A nanobody against a Geminocystaceae single-stranded DNA-binding protein

The target is a single-stranded DNA-binding protein from Geminocystaceae. The site combines a pair of strands and their connecting turn with a neighbouring helix and the loop that follows it. All structures and effects here are computed, by comparing predicted interfaces, and none is measured.

Target sequence: MINSVAIAGYIGKEPDMNIYREAVKVTFSIAVNTVIKGEEKTSWIPIECWGNQASFVNNYLHSGSYVIVQGKLEQSVWETDEGEKKSRLFVYANHIESPKPKTEEKGAKKGK

Starting nanobody: EVQLVESGGGLVQAGGSLRLSCVASGIDVRLNFIAWYRQPPGNERDWVATIANRSIKYADSVKGRFTVSRDNAKNTLYLQMNSLEPEDTATYYCWDFLNKIWGQGTLVTVSS

Predicted starting complex, target first:
Amino acid sequence: MINSVAIAGYIGKEPDMNIYREAVKVTFSIAVNTVIKGEEKTSWIPIECWGNQASFVNNYLHSGSYVIVQGKLEQSVWETDEGEKKSRLFVYANHIESPKPKTEEKGAKKGK
Amino acid sequence: EVQLVESGGGLVQAGGSLRLSCVASGIDVRLNFIAWYRQPPGNERDWVATIANRSIKYADSVKGRFTVSRDNAKNTLYLQMNSLEPEDTATYYCWDFLNKIWGQGTLVTVSS
């Protein structure tokens, strides 16, 4: 079945690392800004990545980094301590990029 | 070639301390997710602690007693183990999550 997501936005809080057996997961949320009826609105989209993508995020990206995420929509389901069933949609990242603005670094090392 | 070499294991009395070393080659300990695991005799391998760039996590069973650190210049990961208990007896391994490489292990025996 078709399940493909492509979104872009800014990382909120610092990405978080979690260990599961012999694997590592990195999670974060991105702020996706839109304008609806003249008002700016922010949607927070949770992202989960593993392996090489997790390493890329952990090593090179920070709170406020701009990212483009391609992946698929997934759902987590759990129960609270009070027995309430919860679910949350998130993007399972297949690919993450953080593009560098073209004009960034053009003037680097001019100070002498 | 990626290699992880553990050392520093030995026999120690309960309540004692020991520091383990994991020397890495072929990778950069700053950029890879590297962790300590341990395998008690006759049991499964258990996660102990992970350090990656800016993230440090500990298993609940070792919090407050074990400290992971690294020396980037020596490309070495350390595990400082304090207040050792007989239950800490195990072979301790380094694990590189990205390359999926184990070290050879170093045996820690904690006597009563």

Residues are numbered sequentially along each chain, with no antibody numbering scheme. Mutations are always in the binder, and each step is made on, and compared with, the best design so far.

The first step is L31K in CDR1, where the leucine's backbone hydrogen-bonds to target S55 and N59. Taken on its own, the mutation appears binding-neutral in the prediction and is not kept. Lysine makes the same bonds, probably because they do not depend on the side chain.

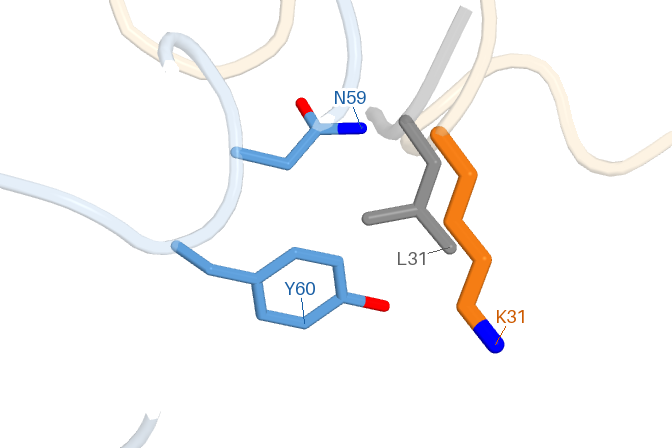
L31K near target N59 and Y60, with the old side chain gray, the new one orange and target residues blue. The close-ups each come from a single predicted structure, whose polar contacts are dashed; the text goes by what most predictions agree on, which may be fewer bonds.

L31M replaces the same backbone-bonded leucine with a flexible, unbranched side chain. It is predicted to leave the binder about equally potent, so leucine stays. Methionine keeps the bond to target N59, loses the one to S55 and rests against N59 and Y60, an exchange that seems to even out.

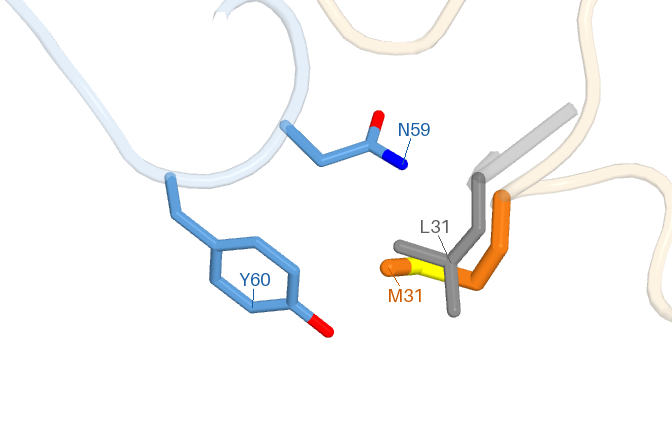
L31M beside target N59 and Y60.

F97Y adds a hydroxyl to a CDR3 ring that lies against target I19, E22, A23 and V24. The model classes it as affinity-enhancing, and it is carried forward. Tyrosine keeps the contacts with E22, A23 and V24 but leaves I19. A more polar ring may suit the edge of this charged turn, although no new hydrogen bond appears to explain the gain.

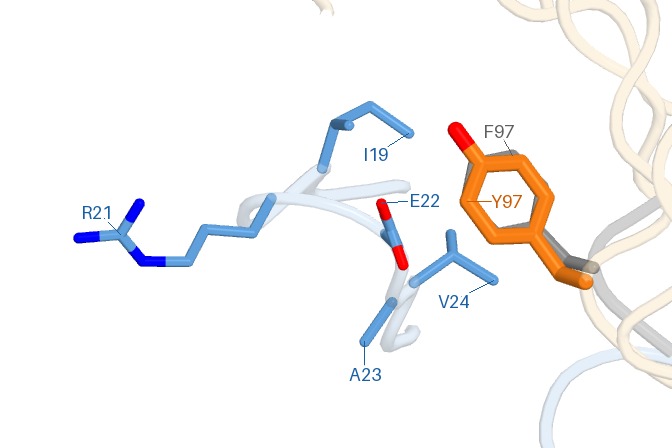
F97Y with target I19 and R21 through V24.

D28N+L31F changes two CDR1 residues. Binder D28 has no steady contact, while L31 bonds through its backbone to target S55 and N59 and now also touches N59. Predicted binding is essentially unchanged, and neither mutation is kept. N28 stays out of the interface, and F31 retains the bonds while also reaching target Y60, with no evident benefit.

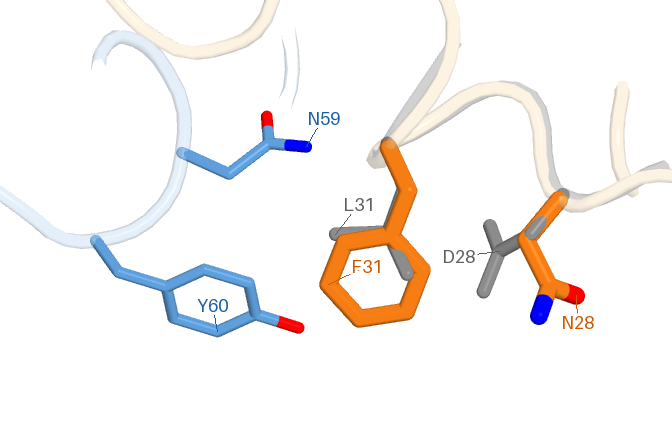
D28N+L31F, with target N59 and Y60.

S55V alters a CDR2 serine that touches target M17 and hydrogen-bonds to N58. The computed verdict is destabilizing for binding, so serine stays. Valine still meets M17 but cannot make the hydrogen bond. Nearby contacts shift too: binder A52 gains target M17, T50 loses it, and N53 loses its bond to the target N59 backbone. A branched side chain may sit awkwardly in this loop.

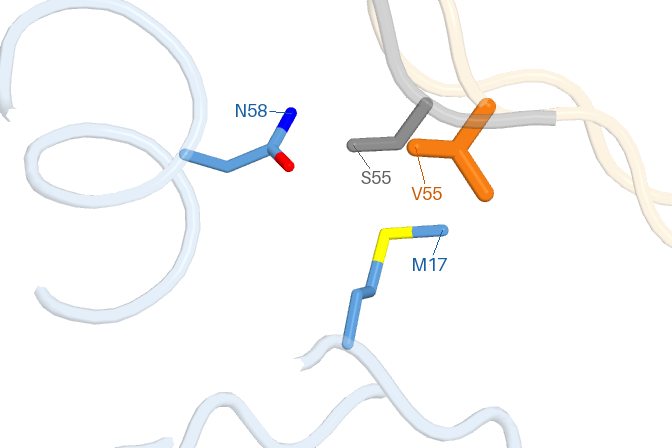
S55V between target M17 and N58.

L31F is next tried alone, replacing the leucine that touches target N59 and bonds to S55 and N59. By itself it appears neutral for modelled binding and is set aside. The ring lies against N59 and only the backbone bond to N59 remains, so extra bulk here seems to offer little.

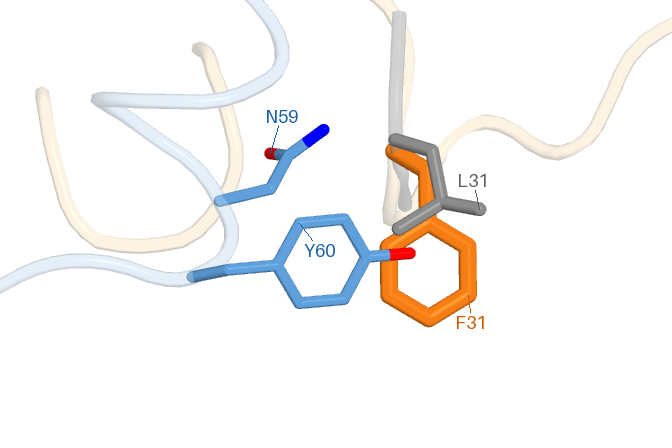
L31F beside target N59 and Y60.

N53G+Y97F changes a CDR2 asparagine that touches target N59 and hydrogen-bonds to its backbone, along with the tyrosine on target E22, A23 and V24. The pair is expected to make the binder less potent and is dropped. Glycine only grazes N58 and N59, while phenylalanine regains I19. Losing the bond and undoing the earlier tyrosine gain could both contribute.

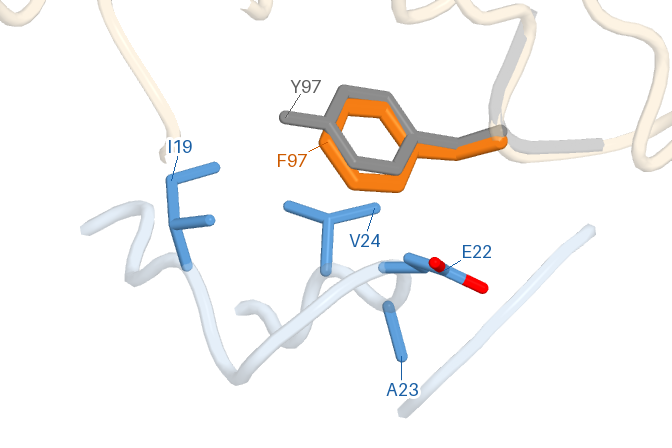
Y97F, one of the two mutations, with target I19, E22, A23 and V24.

F33S removes a CDR1 ring that contacts target V24 and V26 on a strand and A54, S55 and N58 on the helix. It is predicted to be strongly affinity-reducing and is discarded. The model can no longer place the binder reliably. A small polar serine probably cannot fill the largely hydrophobic space between strand and helix.

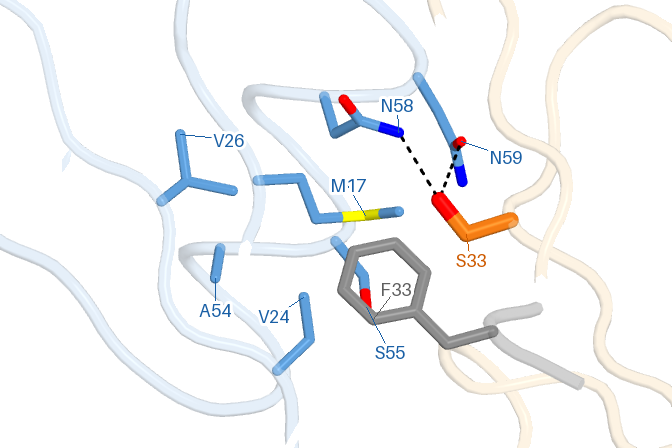
F33S among target M17, V24, V26, A54, S55, N58 and N59.

R30E+Y97S reverses the charge of a CDR1 residue that only brushes target N59 and shrinks the tyrosine on target E22, A23 and V24. Modelled binding is impaired, and the pair is not kept. E30 remains peripheral, S97 hardly reaches the tyrosine's partners, and binder F33 and T50 lose target V26 and M17, respectively. The missing ring is a plausible cause, though the charge reversal is not tested separately.

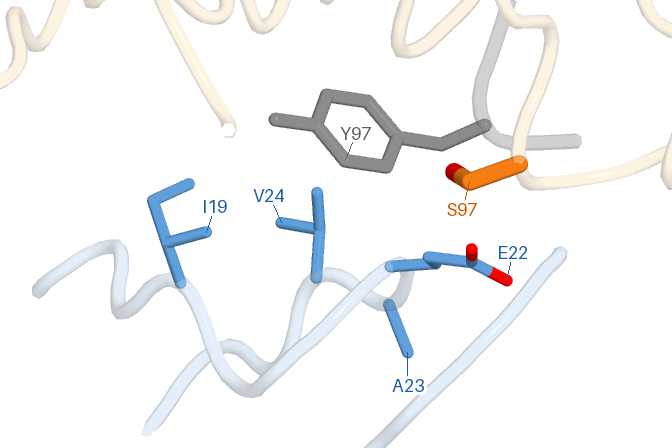
Y97S, one of the two mutations, with target I19, E22, A23 and V24.

N53R lengthens the CDR2 residue that touches target N59 and bonds to its backbone. The prediction is stabilizing for binding, and this becomes the best design so far. Arginine keeps both interactions. Binder F33 trades target V26 for M17, binder A52 loses a backbone bond to N58, and binder S55 eases off M17. Arginine's long, hydrogen-bond-donating side chain may suit the end of the helix, but the contacts do not clearly explain the gain.

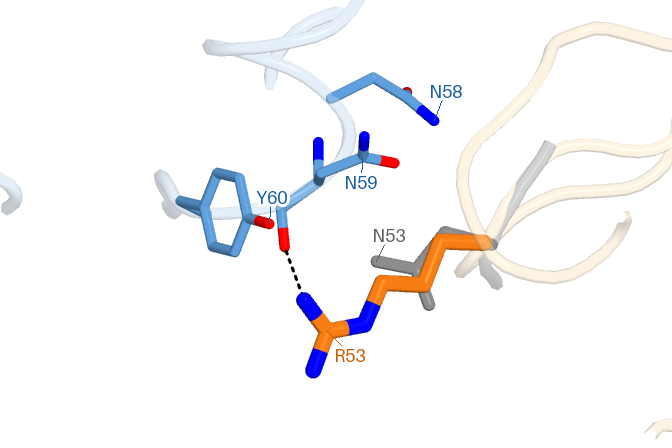
N53R near target N58, N59 and Y60.

S55V returns on this new background, where the serine makes only faint contact with target M17 and N58. As a single mutation it appears to strongly disfavor binding in the model, and it is dropped. Valine rests on M17 and binder L98 gains target S55, but neighbouring R54 loses its hold on target H62. Since the serine has no hydrogen bond to the target to lose here, disturbance of CDR2 better explains both valine results.

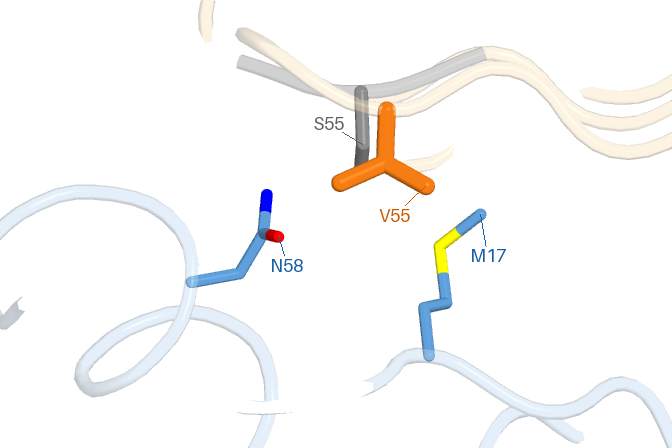
S55V with target M17 and N58.

T50F puts a large ring in place of a CDR2 threonine that sits against target M17 and I19. It is predicted to make the binder far less potent, so threonine stays. Phenylalanine touches the same residues, and binder L98 picks up target S55. The contacts show no obvious defect, but the space may be too tight for a ring.

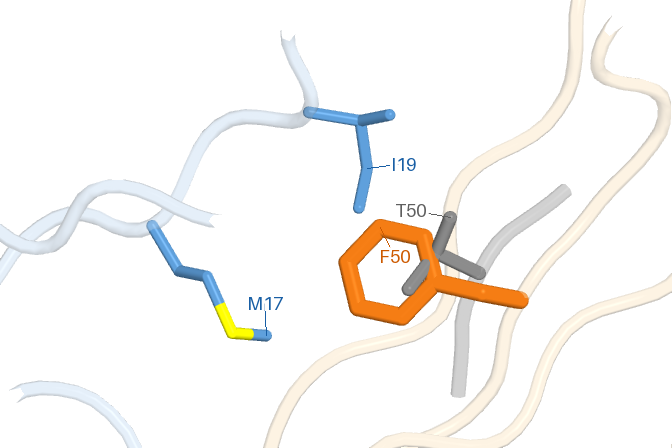
T50F against target M17 and I19.

F33L+Y97L replaces two aromatics, F33 on target M17, V24, A54, S55 and N58, and Y97 on target E22, A23 and V24. The computed classification is strongly affinity-reducing, and both rings stay. No dependable binding arrangement emerges. Hydrophobicity alone may not substitute for a broad, flat ring, though either mutation could be responsible.

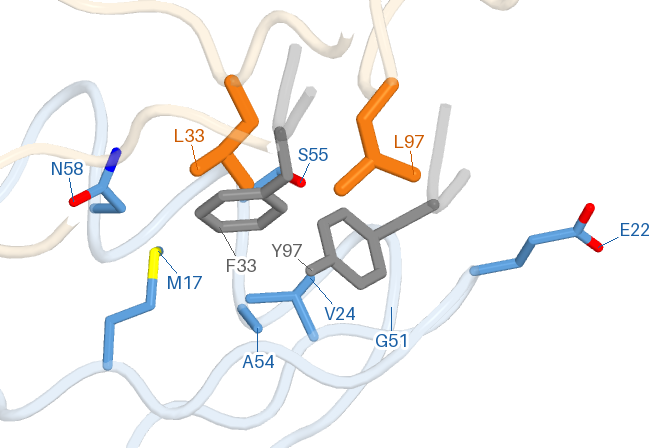
F33L+Y97L with target M17, E22, V24, G51, A54, S55 and N58.

R54K+Y97K places lysines at the CDR2 arginine that touches and hydrogen-bonds to target H62, and at the tyrosine on target E22, A23 and V24. Predicted binding is severely impaired, and the pair is discarded. The binder's position becomes uncertain. Lysine has neither arginine's flat hydrogen-bonding group nor tyrosine's ring, and the two losses cannot be separated.

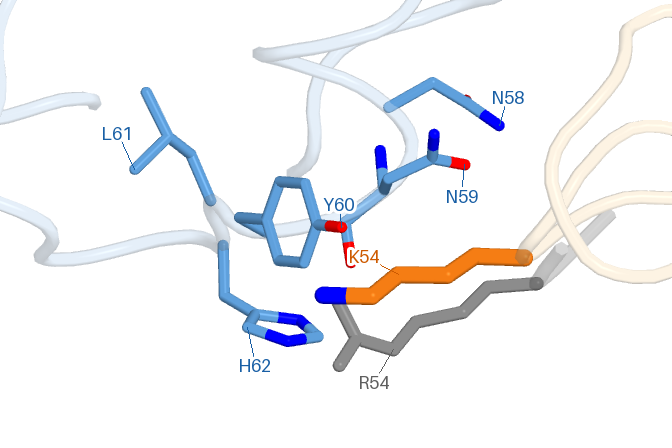
R54K, laid onto the earlier design's pose, near target N58 through H62.

K57W replaces a CDR2 lysine that forms a salt bridge with target D16, touches M17 and bonds to its backbone. The modelled verdict is strongly destabilizing for binding, so lysine stays. The prediction does not settle on a complex. Tryptophan is bulky and uncharged, and the loss of a partner for D16 is a likely reason.

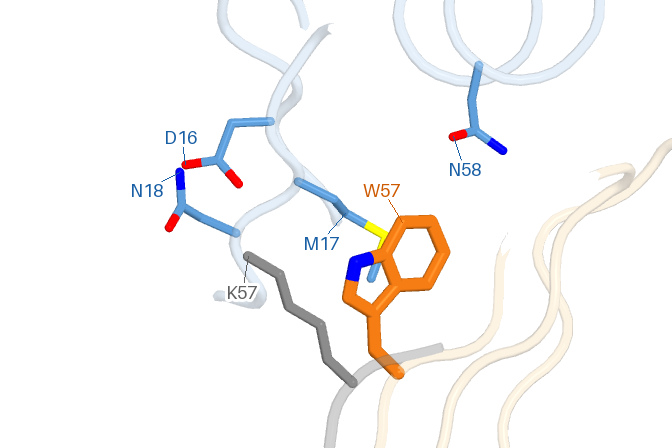
K57W with target D16, M17, N18 and N58.

R53G removes the side chain of the arginine that touches target N59 and bonds to its backbone. On its own, it appears to sharply disfavor predicted binding and is not kept. Glycine merely skims N58 and N59, binder F33 and T50 lose target M17, and R54 no longer rests on H62, although binder A52 and S55 recover earlier contacts. Both glycine variants are consistent with position 53 helping to hold CDR2 against the helix.

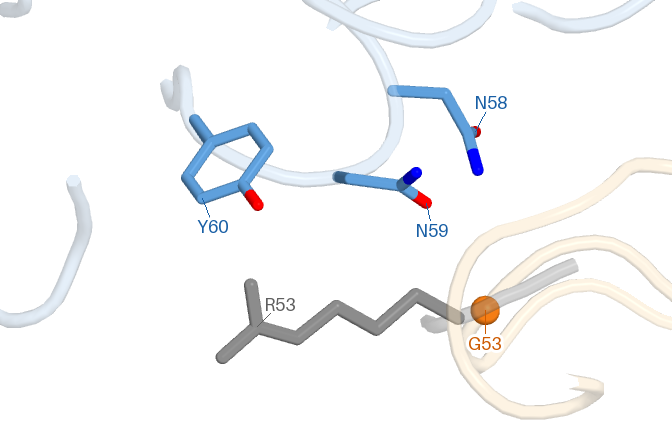
R53G near target N58, N59 and Y60.

L31F+N32Y puts two aromatics into CDR1, where L31 bonds through its backbone to target S55 and N59 and N32 has no steady contact. The pair is expected to make the binder more potent and is carried forward. F31 lies against N59 and keeps the bond to it, Y32 makes no steady contact, and binder F33 regains target V26. L31F was neutral earlier, so Y32 or the combination may help by shaping the loop, but N32Y is never tested alone.

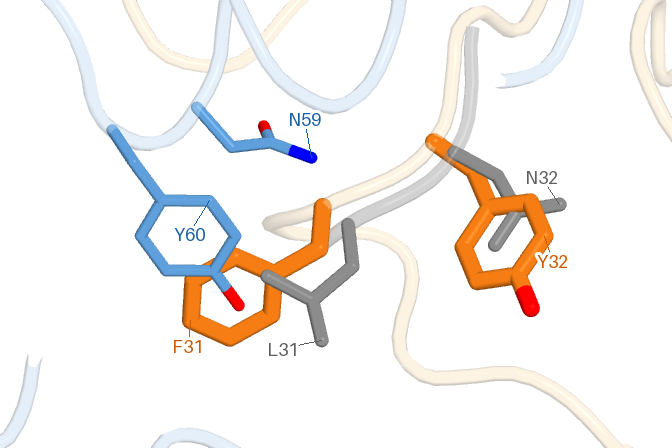
L31F+N32Y near target N59 and Y60.

T50S+Y97F removes a methyl from the threonine on target M17 and I19 and the hydroxyl from the tyrosine on target E22, A23 and V24. The model classes it as strongly affinity-reducing, and it is dropped. The binder cannot be placed with confidence. Serine may underfill the space at position 50, but the reversal of F97Y could share the blame.

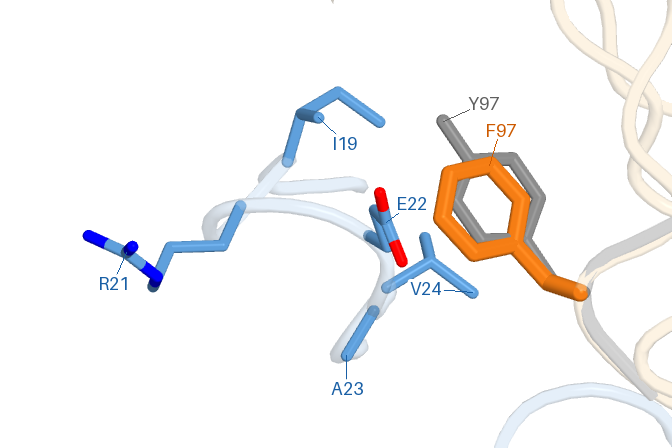
Y97F, laid onto the earlier design's pose, with target I19 and R21 through V24.

F31I+L98V changes the CDR1 ring that touches and backbone-bonds to target N59, and a CDR3 leucine resting on target G51. Computed binding is greatly impaired, and neither mutation is kept. I31 retains only the backbone bond, while V98 leaves G51 and just brushes N52 and S55. Given the earlier tolerance at position 31, the shorter valine is a reasonable suspect, though neither mutation is isolated.

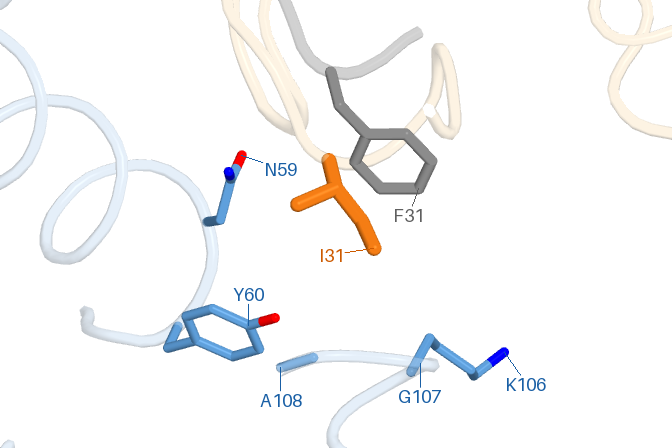
F31I with target N59, Y60, K106, G107 and A108.

The best design overall carries L31F+N32Y+N53R+F97Y. Its predicted binding is far better than the starting nanobody's, and the modelled interface is of moderate confidence.

Final nanobody: EVQLVESGGGLVQAGGSLRLSCVASGIDVRFYFIAWYRQPPGNERDWVATIARRSIKYADSVKGRFTVSRDNAKNTLYLQMNSLEPEDTATYYCWDYLNKIWGQGTLVTVSS

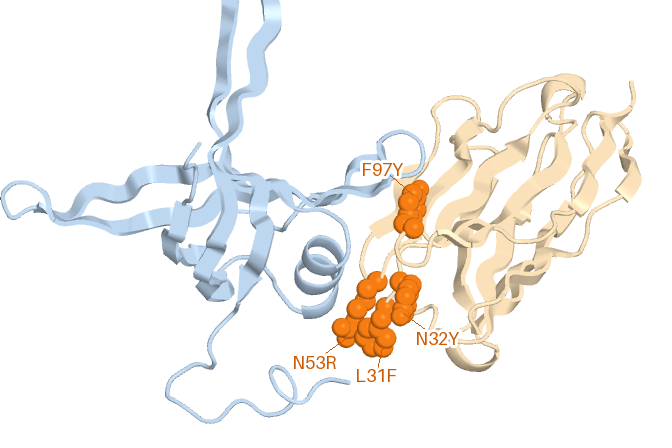
The final complex, with the target pale blue, the binder pale orange and side chains that differ from the start as orange spheres.

For this target, the predictions favor aromatic rings at two binder positions: F33 between the target's strands and helix, and Y97 along target E22, A23 and V24. In CDR2 they favor a compact T50 against target M17 and I19, R53 bonding to the N59 backbone, and K57 paired with D16. Binder R54 at target H62 and L98 at G51 also look worth keeping, though each is changed only in a pair. Binder Y37, W47, W95 and W102 contact the target around I19, R21 and E22 but are untested.

Binder position 31 bonds through its backbone and accepts several side chains, with a predicted gain only when F31 accompanies Y32. The predictions argue against shrinking the rings at binder positions 33 and 97, and against glycine at 53, valine at 55, phenylalanine at 50 and tryptophan at 57.